Changes to an antibody Fv modelled against a gammaproteobacterial phage tail protein

The surface covered by the antibody on its target, a phage tail protein from Gammaproteobacteria, comprised a helix near the N terminus, the loop after it, and parts of a later helix and loop. The first loop presented a run of proline, alanine and glycine, with charged side chains lying nearby.

Target sequence: MTRGTDLTADIKANLELINPAAGYYTDLKGVFELRAAKDNQPMPFALLAWQDDATEKRGLRDAQRLRSYAVQGVFPSEAALADLEKFHFDVLRALGYGARVFGRPINAVIVGDSAEIEPAIDGSTKTTITITLEARYTEAYA

Starting Fv sequences: VH: EVQLQQSGAELVKPGASVKISCKASGYTFTDAAINWVKQSRGKSLEWIGYITPDNGNTNYNQRFKGKATLTVDKSSSTAYIQLNSLTSEDSAVYYCARTRLIDGKLDAYWGQGTSVTVSS VL: DIVMTQTTSSLSASLGDRVTISCRASQDIALALNWYQQKPDGTVKLLLYYNNNLASGVPSRFSGSGSGTDYSLTISNLEPEDIATYYCQQIRKLPWTFGGGTKLEIK

Structure prediction before any mutation:
Amino acid sequence: MTRGTDLTADIKANLELINPAAGYYTDLKGVFELRAAKDNQPMPFALLAWQDDATEKRGLRDAQRLRSYAVQGVFPSEAALADLEKFHFDVLRALGYGARVFGRPINAVIVGDSAEIEPAIDGSTKTTITITLEARYTEAYA
Amino acid sequence: EVQLQQSGAELVKPGASVKISCKASGYTFTDAAINWVKQSRGKSLEWIGYITPDNGNTNYNQRFKGKATLTVDKSSSTAYIQLNSLTSEDSAVYYCARTRLIDGKLDAYWGQGTSVTVSS
Amino acid sequence: DIVMTQTTSSLSASLGDRVTISCRASQDIALALNWYQQKPDGTVKLLLYYNNNLASGVPSRFSGSGSGTDYSLTISNLEPEDIATYYCQQIRKLPWTFGGGTKLEIK
Repeated sequence: MTRGTDLTADIKANLELINPAAGYYTDLKGVFELRAAKDNQPMPFALLAWQDDATEKRGLRDAQRLRSYAVQGVFPSEAALADLEKFHFDVLRALGYGARVFGRPINAVIVGDSAEIEPAIDGSTKTTITITLEARYTEAYA
Repeated sequence: EVQLQQSGAELVKPGASVKISCKASGYTFTDAAINWVKQSRGKSLEWIGYITPDNGNTNYNQRFKGKATLTVDKSSSTAYIQLNSLTSEDSAVYYCARTRLIDGKLDAYWGQGTSVTVSS
Repeated sequence: DIVMTQTTSSLSASLGDRVTISCRASQDIALALNWYQQKPDGTVKLLLYYNNNLASGVPSRFSGSGSGTDYSLTISNLEPEDIATYYCQQIRKLPWTFGGGTKLEIK
């Protein structure tokens, strides 16, 4: 297993704790890598991927890497703005903002985050919020 | 102070329905889900499901689909569980519980429990 | 469903003792485990959440440890108010599931 694959698995596991019974706002129905959600997946659900992974600092046998994760919440087109805002809050809390990360330790430093809401448009039955997370981690190649 | 006050004990006949109330006070009712848990005599706790009071959305343990129906009345800050088609296997203590992540800490409060006895 | 197993159904111990209650999950739960105390009168309260975080108002003589599938609750300096049944609960995946409970008695 690579440290990059472990990082993705740990982020996913912590996002999978987001539900109201565990004290979060969002009734998150599932977390899926890339586009692995079923056609009839109950909403809201989240998609997890990374978009970019680049070397920040090269060592002899390792590298510090900066990886941009995207966590995309997929909601019904009629979802309230507040529902998307609560999801944004829940994701950041599940990954350590304002509190210790519960569940699996994340072996990375989140050095930046941003979010963008894409409202439902003509022909769409969905609205989305995409949370981008900049994770700094070290990969070992020896 | 957070309190979850449940309705009193029920003695009911097989085939009947019962509705248990859980009145919340000491916090904003719509800010946290209400969980329901069953404890049969001599058995462990079973999670039934939760309801999110602000929109009424529910999530049920598959074992209780068709048996239990969760509802809320926001105006009275009260959650309900209705149990249908009662059998002796439904005799148990039923708890409501509120779980909330506040200031980076998980906070959980349980009602006092409601005993349901199904007897012929 | 994730099955939670507490193999010890009851324990007897003396005041001041250190006791350990075990809990095993049928699969990796990644520290997503709560511990509850149920007093003889039926009162339930959260002791620990996410393995080792103390709930508000819980004394530090309670502690949690473990990883993967194997977890434990430790009670140091046993006091009379610790007479209760202790349940673990996984919060990794719905449906939430509880262990069978471990009843603690003081002799």

Antibody residues are marked HC (heavy chain) or LC (light chain), all others belong to the target, and numbering is sequential along each chain. Nothing was measured in a laboratory: all structures were predicted, and every outcome was computed from them.

Trial 1 made LC Ala30Leu in CDR-L1, where the alanine rested against target Arg104. The change was predicted to be neutral, and the starting design was retained. Leucine met the same arginine, while the salt bridge from LC Asp28 to Arg104 disappeared. The extra bulk apparently brought no net advantage.

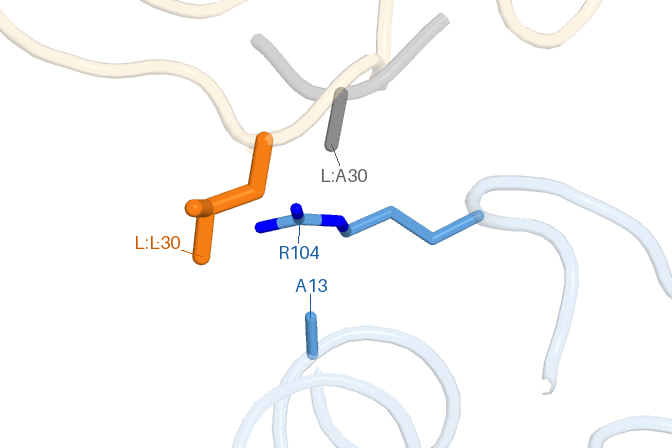
LC Ala30Leu, with the old side chain in gray, the new one in orange, and target Ala13 and Arg104 in blue. The close-ups each come from a single predicted structure, whose polar contacts are dashed; the description keeps to bonds found in a majority of the models.

Trial 2 combined HC Leu101Phe + LC Ile91Phe. The CDR-H3 leucine had packed against target Gly23, Tyr24, Arg93 and Phe102, with a backbone hydrogen bond to Gly23, and the CDR-L3 isoleucine had grazed Leu17. Computed binding went up, making this the best design so far. LC Phe91 now lay against Leu17. HC Phe101 kept its packing except with Phe102 but lost the hydrogen bond, and the salt bridges from HC Asp54 to Lys86 and LC Asp28 to Arg104 were gone. Better coverage of nonpolar Leu17 may have outweighed these losses, although neither change was tested alone.

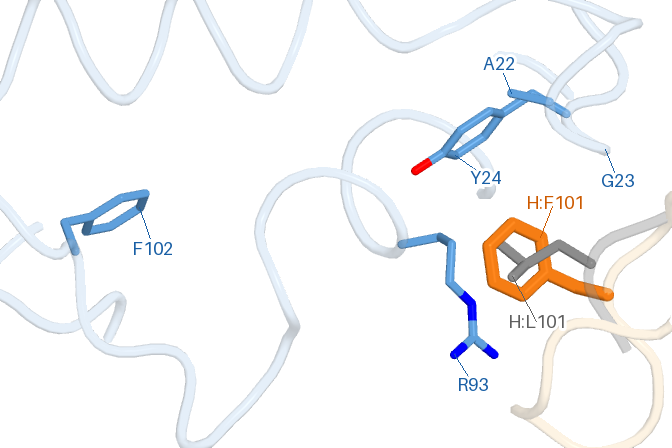
HC Leu101Phe with target Ala22, Gly23, Tyr24, Arg93 and Phe102.

Trial 3 introduced HC Thr99Asn + LC Arg92Leu. The CDR-H3 threonine had lightly touched target Pro20 through Gly23, while the CDR-L3 arginine had contacted Ala13 and formed a salt bridge with Glu16. The pair scored level with the best design so far and was not kept. HC Asn99 hydrogen-bonded to the Ala21 backbone, whereas LC Leu92 only skimmed Glu16 and Leu17, so a gain may have offset a loss.

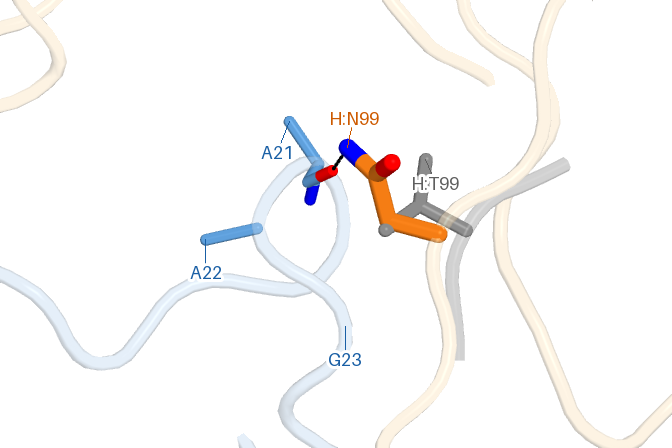
HC Thr99Asn beside target Ala21, Ala22 and Gly23.

In trial 4, HC Arg100Asn replaced a CDR-H3 residue in marginal contact with target Gly23 and Tyr25. It was expected to reduce affinity and was dropped. Asparagine retained only a faint contact with Gly23, and framework residue LC Tyr49 gained packing against Val101. These small differences did not clearly explain the decline.

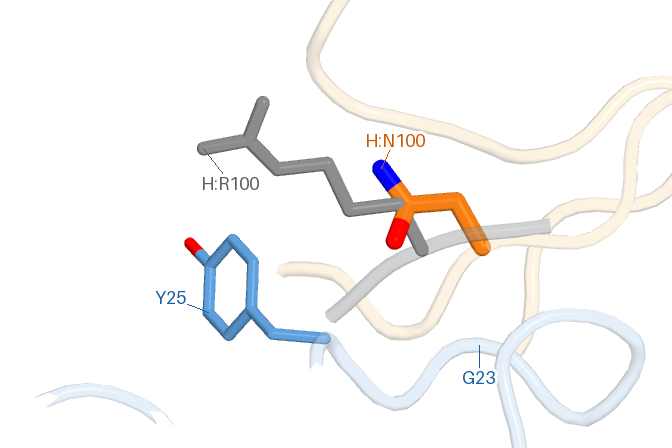
HC Arg100Asn with target Gly23 and Tyr25.

Trial 5 tested HC Asp31Asn + HC Tyr50Ile. The CDR-H1 aspartate had just reached target Tyr25, and the CDR-H2 tyrosine had covered Pro20 and Ala21 and hydrogen-bonded to Asp27. Computed binding went down sharply, and both changes were discarded. The variant could not be placed reliably on the target. Loss of the tyrosine was a plausible cause, since isoleucine offers neither a ring to lie against proline nor a hydroxyl, but the effects were not separated.

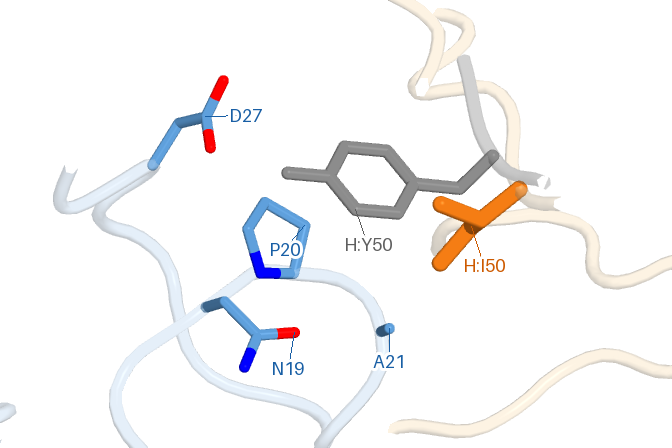
HC Tyr50Ile with target Asn19, Pro20, Ala21 and Asp27.

Trial 6 applied LC Ala30Leu to the design from trial 2, in which the alanine had no consistent target partner. The change was predicted to be beneficial and was carried forward. Leucine made glancing contacts with Asp10, Ala13 and Arg104, perhaps extending the edge of the interface. Its neutral result in trial 1 suggested that its value depended on the surrounding design.

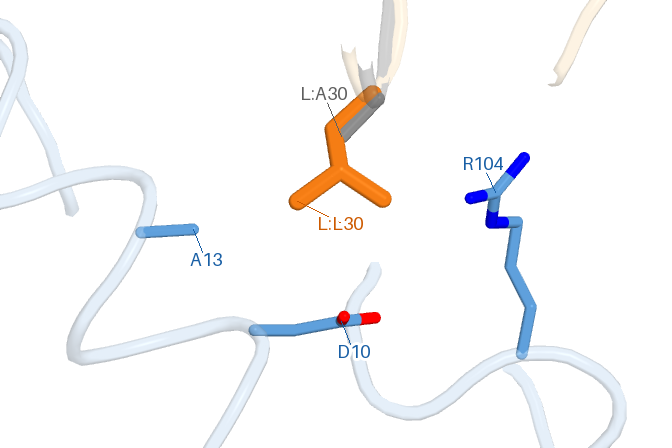
LC Ala30Leu near target Asp10, Ala13 and Arg104.

Trial 7 made LC Leu30Ser + LC Leu94Asn. The first leucine had the light contacts just described, and the second, in CDR-L3, had brushed target Asn19 and Ala21. The variant scored far below the best design so far and was set aside. LC Ser30 hydrogen-bonded to Arg104, but LC Asn94 found no lasting contact. HC Asn35 also lost its hydrogen bond to the Ala21 backbone, and LC Arg92 its packing on Ala13. One or both leucines may therefore have helped to seat other interface residues.

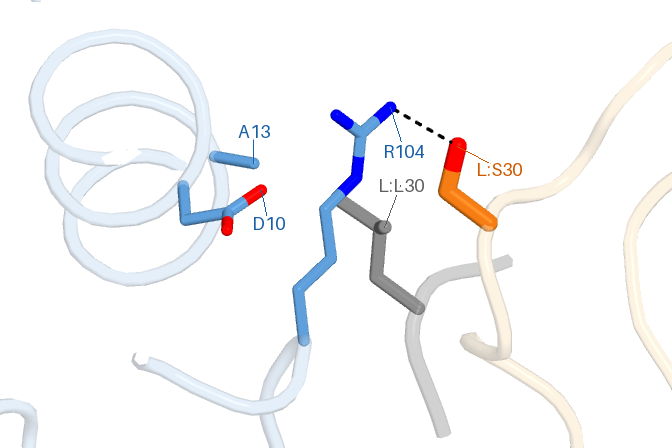
LC Leu30Ser with target Asp10, Ala13 and Arg104.

Trial 8 paired HC Ala33Tyr + LC Phe91Leu. The CDR-H1 alanine had sat against target Pro20, and the phenylalanine against Leu17. The pair was predicted to be strongly deleterious and was rejected. No dependable binding arrangement emerged. Tyrosine may have been too large for the space beside Pro20, and leucine may have covered Leu17 less well than the ring.

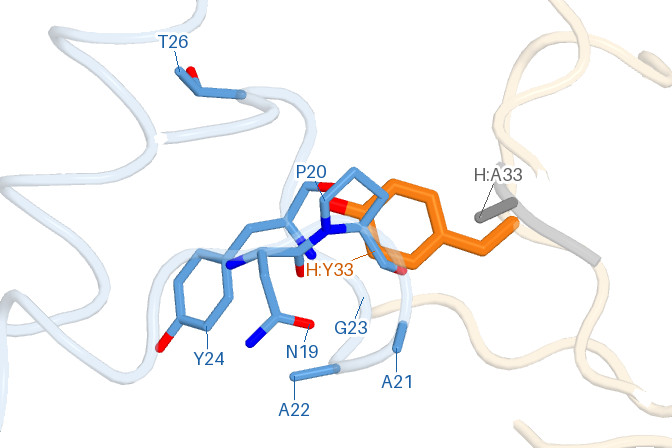
HC Ala33Tyr, superimposed on the earlier design's pose, with target Asn19 through Tyr24 and Thr26.

Trial 9 examined HC Tyr50Arg + LC Leu94Val. The tyrosine had engaged target Pro20, Ala21 and Asp27, and the leucine had grazed Asn19 and Ala21. These changes were expected to reduce affinity greatly, and neither was kept. The modelled complex was too uncertain to assign contacts. Although arginine could in principle pair with Asp27, this result and trial 5 were consistent with a need for the tyrosine ring, with a second change complicating each case.

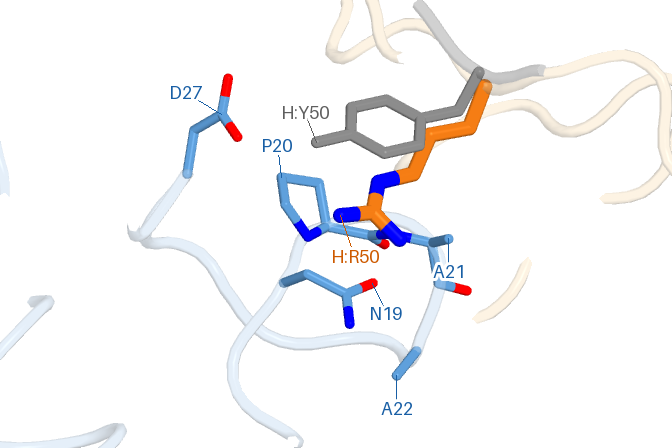
HC Tyr50Arg, overlaid on the earlier design's pose, with target Asn19 through Ala22 and Asp27.

Trial 10 introduced HC Phe101Leu + LC Tyr50Leu. The phenylalanine had rested on target Gly23, Tyr24 and Arg93, while the CDR-L2 tyrosine had hydrogen-bonded to Asn14 and packed against target Leu17 and Arg100. The variant scored above the best design so far and replaced it. The antibody shifted, leaving LC Leu50 without a regular partner. HC Leu101 now packed against Leu17 and made backbone hydrogen bonds with Ala22 and Tyr24. HC Thr99 bonded backbone to backbone with Gly23, and HC Asp54 regained its salt bridge to Lys86, although HC Arg100 approached the like-charged Arg93. The smaller side chains may have let CDR-H3 align with the target loop, whose small residues leave its backbone accessible.

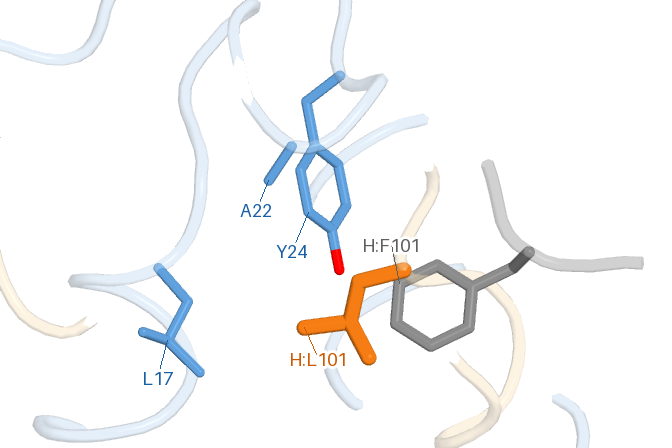
HC Phe101Leu, with the old binder laid onto the new pose, beside target Leu17, Ala22 and Tyr24.

Trial 11 made the single reversal LC Leu50Tyr, at a position then lacking stable target contact. Computed binding went down steeply, so leucine stayed. The tyrosine variant had no well-defined placement, suggesting that its ring was incompatible with the shifted arrangement. Earlier designs had accommodated this tyrosine, so the preference appeared to depend on context.

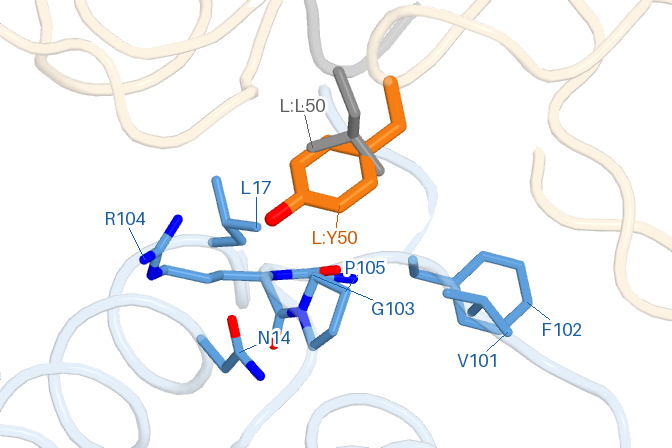
LC Leu50Tyr with target Asn14, Leu17 and Val101 through Pro105.

Trial 12 tested HC Thr99Ser + LC Arg92Pro. The threonine had shared a backbone hydrogen bond with target Gly23. The arginine had packed against Ala13, hydrogen-bonded to its backbone and paired with Glu16. The combination was predicted to be highly deleterious and was not adopted. No trustworthy pose was obtained. Proline cannot form the salt bridge and may have distorted CDR-L3, though the serine could also have contributed.

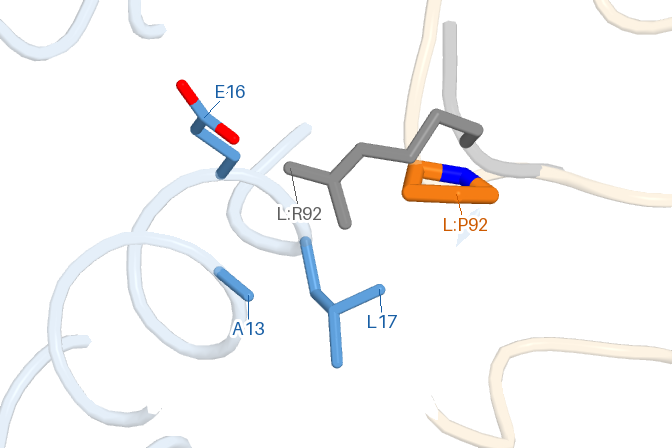
LC Arg92Pro with target Ala13, Glu16 and Leu17.

Trial 13 combined HC Asn35Phe + HC Thr99Ser. The CDR-H1 asparagine had touched target Ala21 and hydrogen-bonded to its backbone, while the threonine had bonded to Gly23. Scoring far below the best design so far, the variant was discarded. The pose moved, HC Phe35 made no persistent contact, and HC Ser99 only brushed Pro20, Ala21 and Gly23. HC Tyr50 exchanged packing on Ala21 for Asp27, and HC Leu101 lost Leu17 and its bond to Ala22 while settling against Gly23 and Tyr24. A bulky ring may have displaced the target loop, but serine, present in trial 12 as well, could not be excluded as a cause.

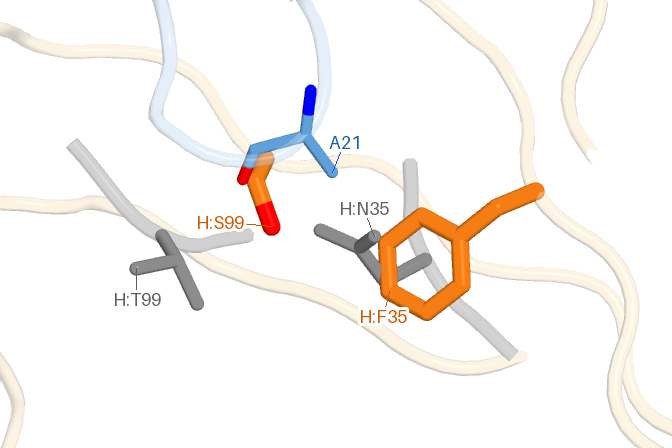
HC Asn35Phe + HC Thr99Ser around target Ala21.

Trial 14 made HC Asp31Glu + HC Gly104Ser. The aspartate had lightly touched target Tyr25, and the CDR-H3 glycine had no consistent partner. Computed binding was essentially unchanged, and the pair was not retained. HC Glu31 grazed Gly23 and Tyr25, HC Ser104 skimmed Arg93, Gly96 and Phe102, and LC Arg92 gained packing on Leu17. Both changes were probably too mild and peripheral to matter.

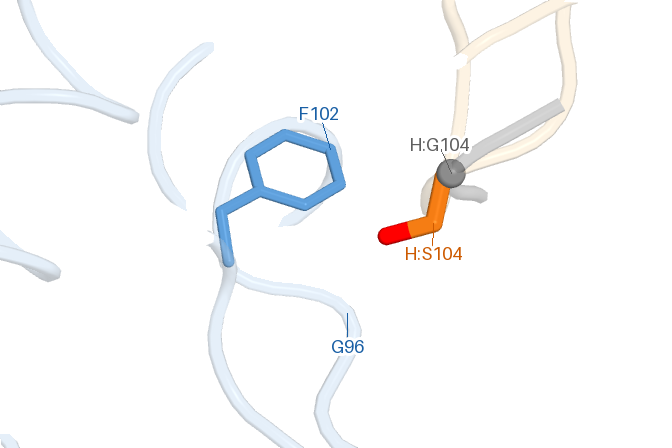
HC Gly104Ser near target Gly96 and Phe102.

The best design overall came from trial 10 and carried LC Ala30Leu + LC Tyr50Leu + LC Ile91Phe, with HC position 101 restored to leucine. It scored far above the starting design, and its interface was predicted with moderate confidence.

Final Fv sequences: VH: EVQLQQSGAELVKPGASVKISCKASGYTFTDAAINWVKQSRGKSLEWIGYITPDNGNTNYNQRFKGKATLTVDKSSSTAYIQLNSLTSEDSAVYYCARTRLIDGKLDAYWGQGTSVTVSS VL: DIVMTQTTSSLSASLGDRVTISCRASQDILLALNWYQQKPDGTVKLLLYLNNNLASGVPSRFSGSGSGTDYSLTISNLEPEDIATYYCQQFRKLPWTFGGGTKLEIK

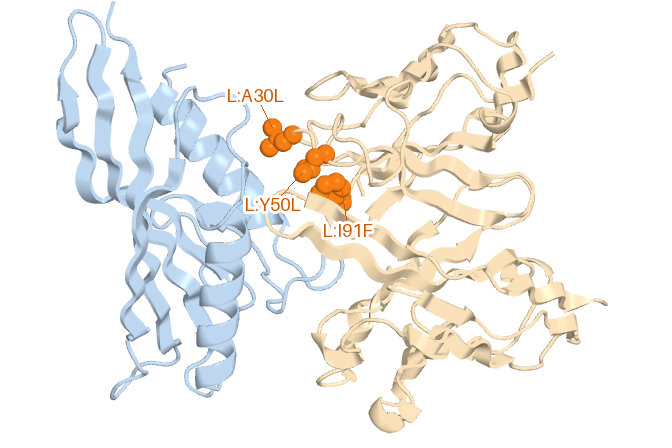
The whole final complex, with the target in pale blue, the binder in pale orange, and side chains differing from the start as orange spheres.

Overall, the predictions favored a close fit around target Asn19 through Tyr24. This came from a small HC Ala33 and aromatic HC Tyr50 at Pro20, polar HC Asn35 at the Ala21 backbone, LC Leu94 at Asn19, LC Trp96 over Ala21 and Ala22, and backbone hydrogen bonds involving HC Thr99 and HC Leu101. On the helices, the favored design covered Leu17 with nonpolar LC Phe91 and HC Leu101, and set opposite charges, LC Arg92 and HC Asp54, against Glu16 and Lys86. In this setting, leucine was preferred at LC positions 30 and 50 despite little direct contact. Single changes argued against restoring LC Tyr50 or placing asparagine at HC position 100. Paired changes argued, less specifically, against bulky rings at HC positions 33 and 35, replacement of HC Tyr50, serine at HC position 99, proline at LC position 92, and polar residues at LC positions 30 and 94.